# Substitutions in a minibinder against the phosphocarrier protein NPr

The target is the bacterial phosphocarrier protein NPr.

Target sequence: MQRRTVQVTNRLGLHARAAAKLVQVANRFQSAITLARSDTGQTADAKSILGVLLLAASAGTHLDVTTSGEDEMEAIEAICRLIESKFGEEEGRPGS

Starting binder sequence: GPKVSRKELEAMTAEEAAEEIMEYLRENDGDLNSPEGKMYQVVMKKQAAKKLAAVRAGKVPLNQ

Predicted starting complex, target first:
């Protein structure tokens, strides 16, 4: 089992497009992937589009990411990298 | 047009609607800006509200 805390920093947070990207990445892995808001304790299955949307994580929210399974290390790296890259939003330039 | 109408998607269970939403995202490379994509954004919001209501009524887990 892998566990890491990451901060949502894109301006719109976990809105529809960001949530869609997260779920599409999560579905590439066999592992169970759970997101939890550090401030409220609310959790979601990262493979559930409606669950991820319900987290309503805004900019500044810390998420605890938990992965468990055969590919859990690859899964946590991919999910955390996506969040840290602001879901590919607000960054149009290499190396920024 | 879309294979499934907005009203049909809104009438589905949250689980069924989630499957349709994910199929759309996969087939359309996550495009939520087209007319069909904007319909799916509305459906996503309404189905999330439905899921929240079911969670508060104790019918499903919060993290499902």
């Amino acid at each position: 089992m892998q566990r890491r805390t990451v901060q949502v920093t894109n301006r719109l947070g976990l809105h529809a497009r960001a949530a869609a990207k997260l779920v599409q990445v999560a579905n590439r892995f066999q592992s169970a992937i759970t997101l939890a808001r550090s401030d409220t304790g609310q959790t979601a299955d990262a493979k559930s589009i409606l669950g991820v949307l319900l987290l309503a994580a805004s900019a500044g929210t810390h998420l605890d990411v938990t992965t468990s399974g055969e590919d859990e290390m690859e899964a946590i790296e991919a999910i955390c990298r996506l969040i840290e890259s602001k879901f590919g939003e607000e960054e149009g330039r290499p190396g920024s | 047009g879309p294979k499934v109408s907005r009203k049909e998607l809104e009438a589905m269970t949250a689980e069924e609607a989630a499957e349709e939403i994910m199929e759309y995202l996969r087939e359309n490379d996550g495009d939520l800006n087209s007319p069909e994509g904007k319909m799916y954004q509305v459906v996503m919001k309404k189905q999330a509200a439905k899921k929240l209501a079911a969670v508060r009524a104790g019918k499903v887990p919060l993290n499902q």

All structures and effects on binding described here are computational predictions, not measurements.

## R26Q and A48W

In the starting design, binder Arg26 (helix 2) grazes NPr Gln24, and binder Ala48 (helix 3) rests against NPr Leu54. Substituting both ranks far worse than the start, and no reliable complex is predicted. Tryptophan may be too large for the space around Ala48, although R26Q could contribute.

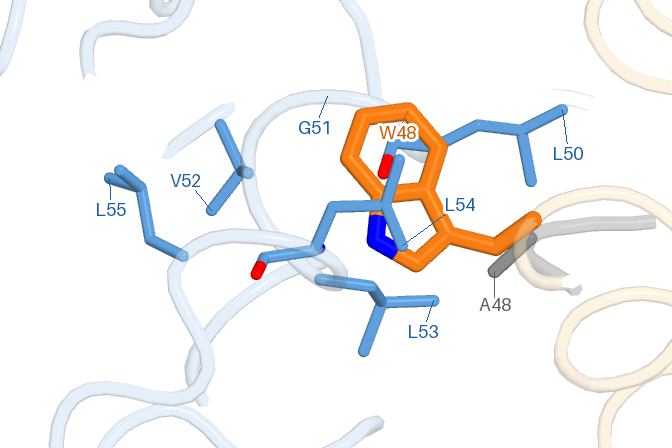
A48W overlaid on the earlier pose near NPr Leu50, Leu53 and Leu54, with the old side chain gray, the new one orange and target residues blue. The close-ups each come from a single predicted structure, whose polar contacts are dashed; a bond that most other predictions lack is treated as absent in the text.

## A18Y and L62Q

Binder Ala18 (helix 2) sits against NPr Leu50, while the binder's loop residue Leu62 makes no consistent contact. This design underperforms the start by a wide margin in silico and cannot be placed with confidence. Crowding of Leu50 by the tyrosine ring is a plausible cause.

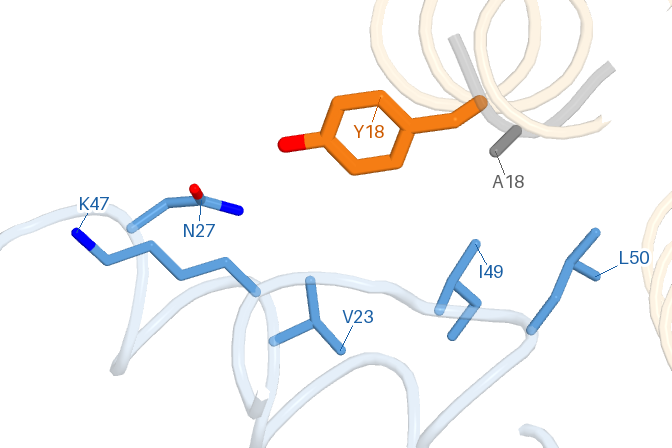
A18Y overlaid on the earlier pose near NPr Ile49 and Leu50.

## L32D and A48M

The binder's loop residue Leu32 contacts NPr Ala16, and its Ala48 contacts NPr Leu54. The substitutions are predicted to be strongly deleterious relative to the start, leaving the binding mode uncertain. Either could be responsible, since one puts a charge at a nonpolar contact and the other adds bulk where a methyl group fits.

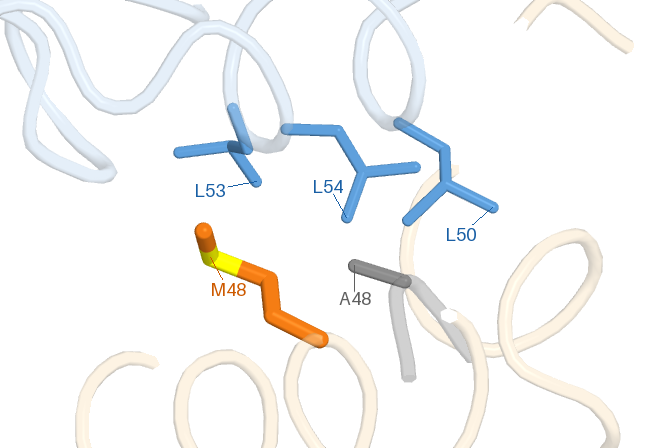
A48M with NPr Leu50, Leu53 and Leu54.

## K46R and L62K

Neither Lys46, in binder helix 3, nor binder Leu62 touches the target consistently. The design ranks worse than the start and yields no dependable pose. The contacts do not explain this result.

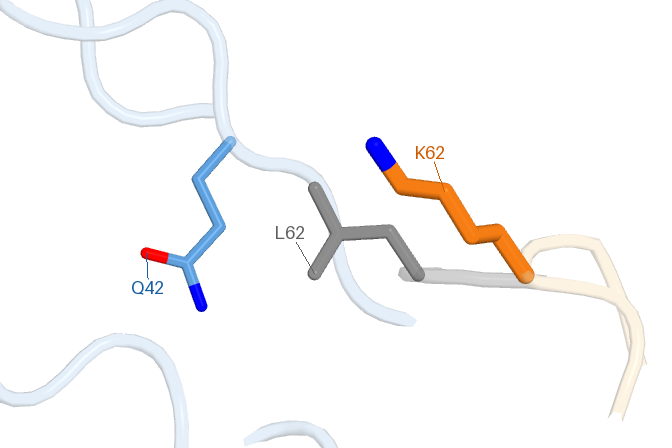
L62K with NPr Gln42.

## A18L and L25N

In binder helix 2, Ala18 meets NPr Leu50, while Leu25 lies against NPr Ala20 and forms a backbone hydrogen bond to NPr Gln24. The pair ranks far below the start, with no well-defined complex. Leucine may overfill position 18, or the polar asparagine may be a poor partner for Ala20.

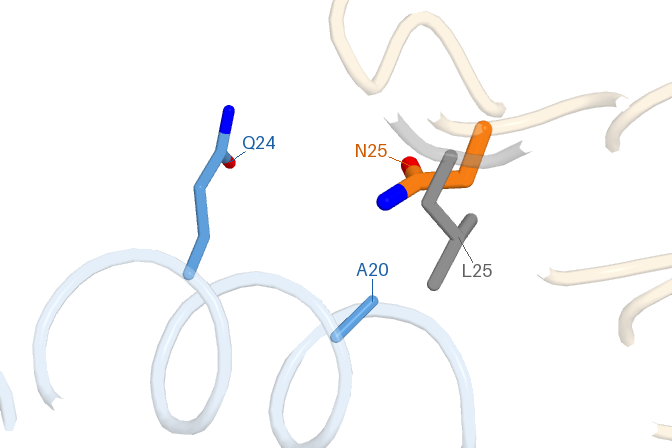
L25N with NPr Ala20 and Gln24.

## L52F and N63K

Binder Leu52 (helix 3) and Asn63 (loop) make only marginal contact with NPr Leu54 and Thr43, respectively. Replacing them is predicted to be deleterious compared with the start, and the binder's placement becomes uncertain. Such peripheral contacts offer no clear reason.

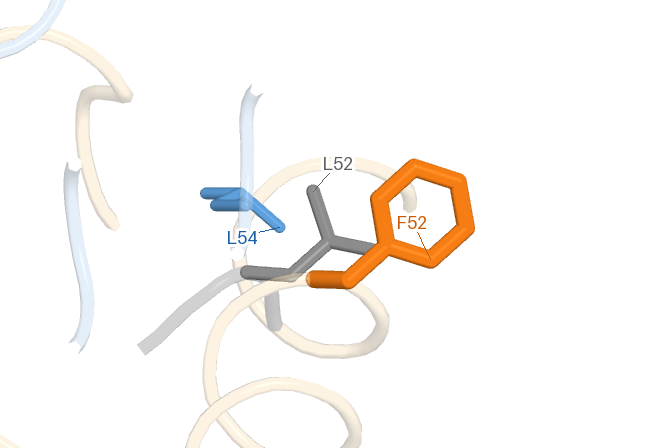
L52F with NPr Leu54.

## A14Y and A18Y

Ala14 and Ala18 lie a turn apart in binder helix 2, the former brushing NPr Leu50 and the latter packed against it. The design greatly underperforms the start in silico and has no reliable pose. Every design that enlarges Ala18 fares badly, which suggests limited room beside Leu50, though none tests that change alone.

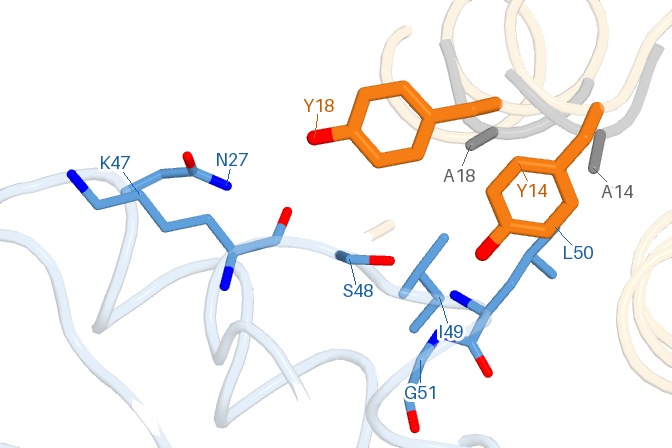
A14Y and A18Y overlaid on the earlier pose near NPr Ser48, Ile49 and Leu50.

## I21N and Q47A

Binder Ile21 (helix 2) contacts NPr Ile49, and binder Gln47 (helix 3) contacts NPr Leu50. Against the start, this design ranks far worse, and its orientation on the target is unresolved. Both substitutions probably reduce coverage of this hydrophobic patch, with asparagine also bringing a polar amide to it.

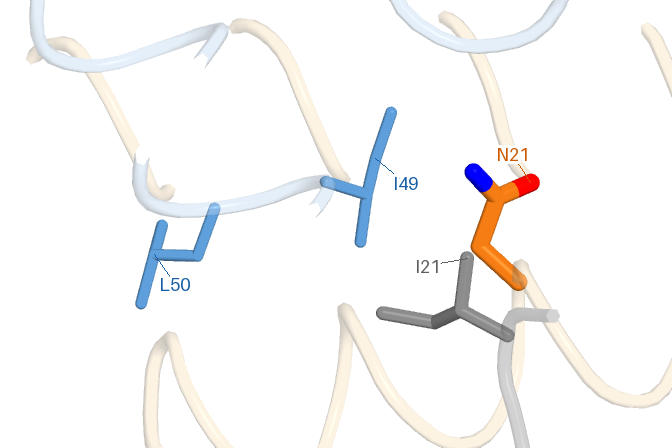
I21N with NPr Ile49 and Leu50.

## Q41V and L52W

In binder helix 3, Gln41 rests on NPr Ala16 and Leu52 skims NPr Leu54. The predicted effect on the starting design is strongly deleterious, and no convincing complex emerges. The β-branched valine may suit the helix poorly, or tryptophan may crowd the edge of the interface.

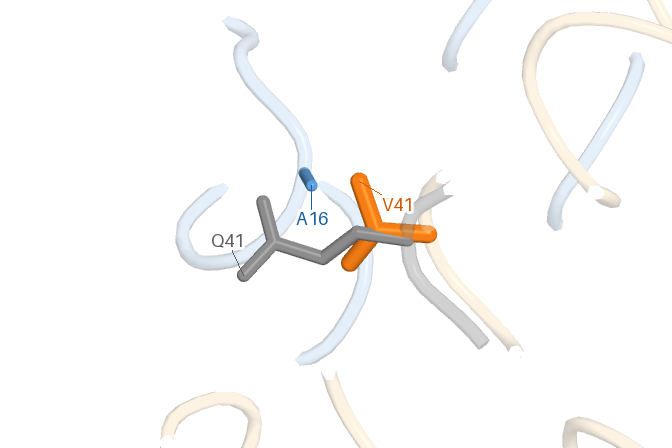
Q41V overlaid on the earlier pose near NPr Ala16.

## I21F and Q41M

Binder Ile21 lies against NPr Ile49, and binder Gln41 against NPr Ala16. This design ranks far better than the start and becomes the running best, so both substitutions are carried forward.

Phe21 bridges NPr Ala20 and Ile49, and Met41 contacts NPr Ala16 and Arg17. Elsewhere, binder Ala14 and Glu15 settle against NPr Leu50, and binder Leu32 reaches Ala20. Binder Leu25, Met44 and Gln47 lose their contacts with NPr Ala20, Ile49 and Leu50, respectively. The aromatic ring plausibly fills the hydrophobic surface more completely, but its contribution cannot be separated from that of Met41.

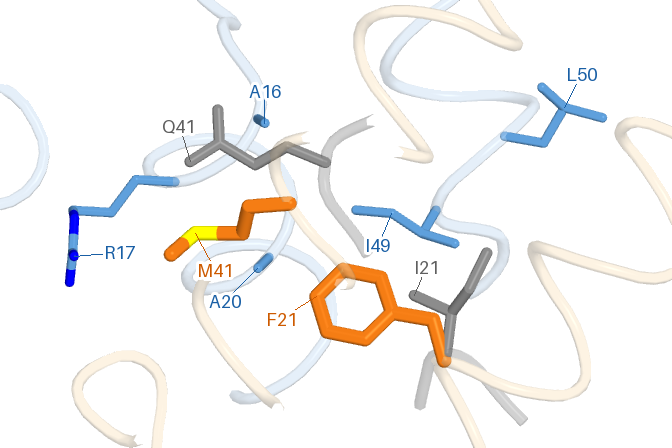
I21F and Q41M with NPr Ala16, Arg17, Ala20, Ile49 and Leu50.

## A14Y and L32Y

In the running best, binder Ala14 contacts NPr Leu50, and binder Leu32 contacts NPr Arg17 and Ala20. Introducing the tyrosines ranks far worse and leaves no trustworthy pose. One or both sites probably lack room for a large ring.

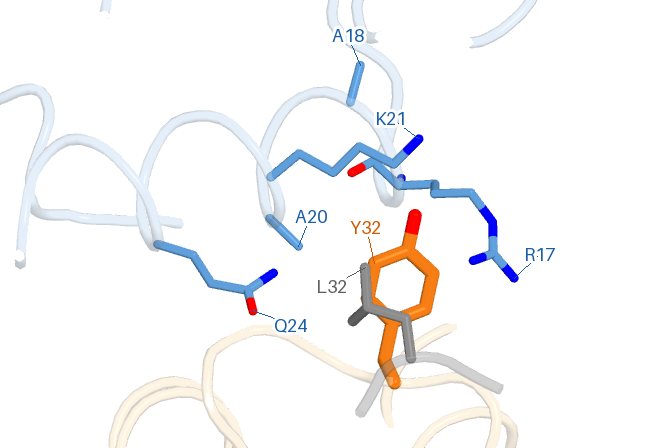
L32Y overlaid on the earlier pose near NPr Arg17, Ala20 and Gln24.

## E15V and M41Y

Binder Glu15 (helix 2) lies along NPr Leu50, and binder Met41 covers NPr Ala16 and Arg17. In silico, the design falls far short of the running best, with no settled binding mode. A rigid tyrosine may fit less readily than flexible methionine, and valine may lack the reach of glutamate.

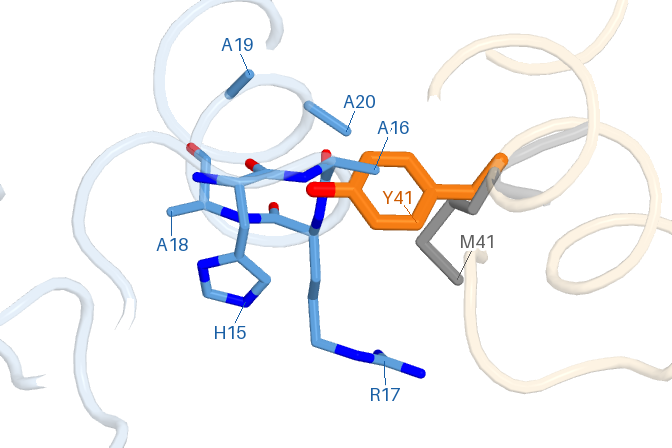
M41Y overlaid on the earlier pose near NPr His15, Ala16 and Arg17.

## K38E and M41T

Binder Lys38 (helix 3) has no persistent target contact, whereas binder Met41 touches NPr Ala16 and Arg17. The substitutions are predicted to be neutral, and the running best is unchanged. Thr41 keeps the same partners, and Glu38 only brushes Arg17. Binder Leu25 trades NPr Gln24 for Ala20, which binder Leu32 no longer contacts. Methionine therefore appears dispensable at position 41, unless Glu38 offsets its loss.

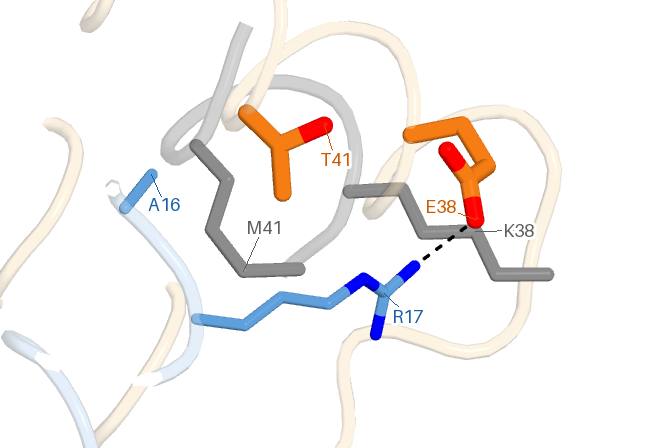
K38E and M41T with NPr Ala16 and Arg17.

## E15D and V60A

Binder Glu15 contacts NPr Leu50, while the binder's loop residue Val60 has no stable partner on the target. The design ranks worse than the running best. Asp15 scarcely reaches Leu50 and Ala60 remains unengaged. Because the charge is conserved, the shorter side chain at position 15 is the likelier cause.

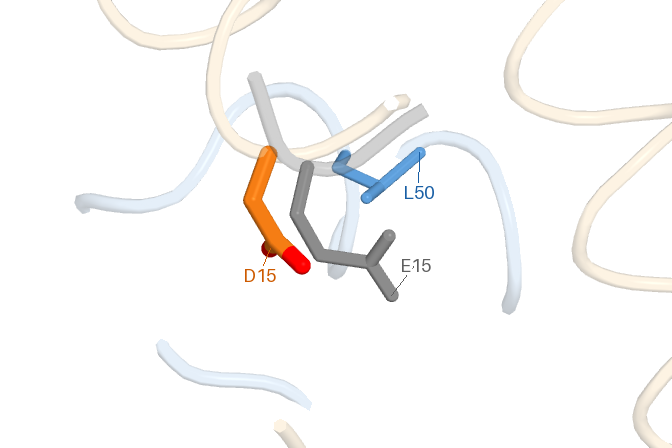
E15D with NPr Leu50.

## G30K and L52F

The binder's loop residue Gly30 lightly touches NPr Gln24, and its Leu52 now rests against NPr Leu54. This pair substantially underperforms the running best in silico. Lys30 still only grazes Gln24, Phe52 contacts both Leu54 and NPr Ala56, and binder Leu32 loses NPr Arg17. The loop may need the flexibility of glycine, although every design with an aromatic residue at position 52 also ranks lower.

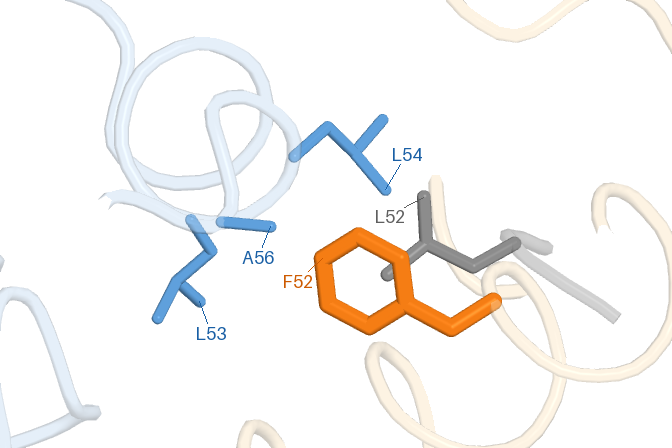
L52F with NPr Leu53, Leu54 and Ala56.

## M22D and N33D

Binder Met22 (helix 2) packs against NPr Val23 and Ile49, and the binder's loop residue Asn33 hydrogen-bonds to NPr Arg17. The pair is predicted to be beneficial and joins I21F and Q41M in a new running best.

Asp22 contacts NPr Ser48 and Ile49 and hydrogen-bonds to the Ile49 backbone, while Asp33 forms a salt bridge with Arg17. Binder Ala18 regains NPr Leu50, and binder Leu25 picks up NPr Ala20 and Val23. Each carboxylate finds a complementary partner, which probably accounts for the gain, though their individual shares are unknown.

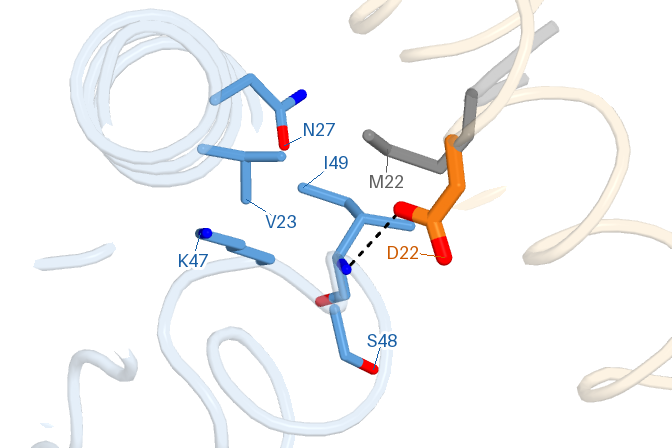
M22D with NPr Val23, Ser48 and Ile49.

## M41E and K45D

In binder helix 3, Met41 contacts NPr Ala16 and Arg17, and Lys45 just reaches Ala16. The design ranks about level with the running best and is not carried forward. Glu41 lies against Arg17 and forms a salt bridge with it, Asp45 contacts Ala16 and hydrogen-bonds to its backbone, and binder Leu32 gains a backbone hydrogen bond to Arg17. However, binder Asp22 loses its hydrogen bond and packing at NPr Ser48 and Ile49, which may cancel these gains.

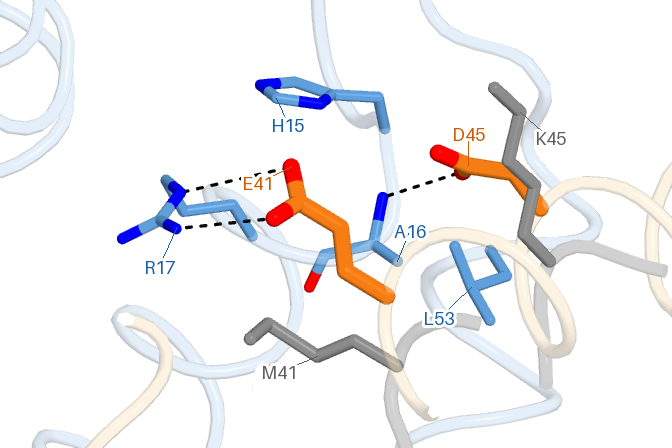
M41E and K45D with NPr His15, Ala16, Arg17 and Leu53.

## Overall best design

The best design carries I21F, M22D, N33D and Q41M. It ranks far better than the start, and its interface is predicted with confidence.

Final binder sequence: GPKVSRKELEAMTAEEAAEEFDEYLRENDGDLDSPEGKMYMVVMKKQAAKKLAAVRAGKVPLNQ

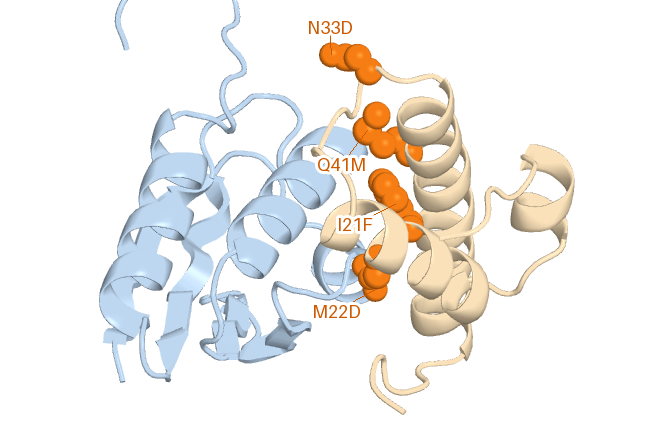
The final complex, with NPr pale blue, the binder pale orange and side chains that differ from the start as orange spheres.

## What the predictions favor against NPr

Because substitutions come in pairs, preferences at single positions are inferences. The predictions favor a hydrophobic center on binder helix 2, with Phe21 and Leu25 covering NPr Ala20 and Ile49. Beside it, NPr Leu50 appears best matched by small residues at binder positions 14 and 18 and a side chain as long as glutamate at 15. On binder helix 3, Met44 and Ala48 meet NPr Leu53, and Lys51 meets NPr Leu54.

Around this center, the favored design places aspartate at binder position 22, facing the NPr Ile49 backbone, and at 33, facing NPr Arg17. Its Gly30 and Leu32 hold the loop against NPr Gln24, with Leu32 also covering Arg17 and Ala20. Binder position 41 accommodates methionine, threonine or glutamate in the combinations tested.

The predictions disfavor designs with bulkier residues at binder positions 14, 18 or 48, aromatic rings at 32, 41 or 52, or short polar side chains at 21, 25 or 32. Designs that shorten Glu15, replace Gly30 with lysine or put valine at 41 also rank worse.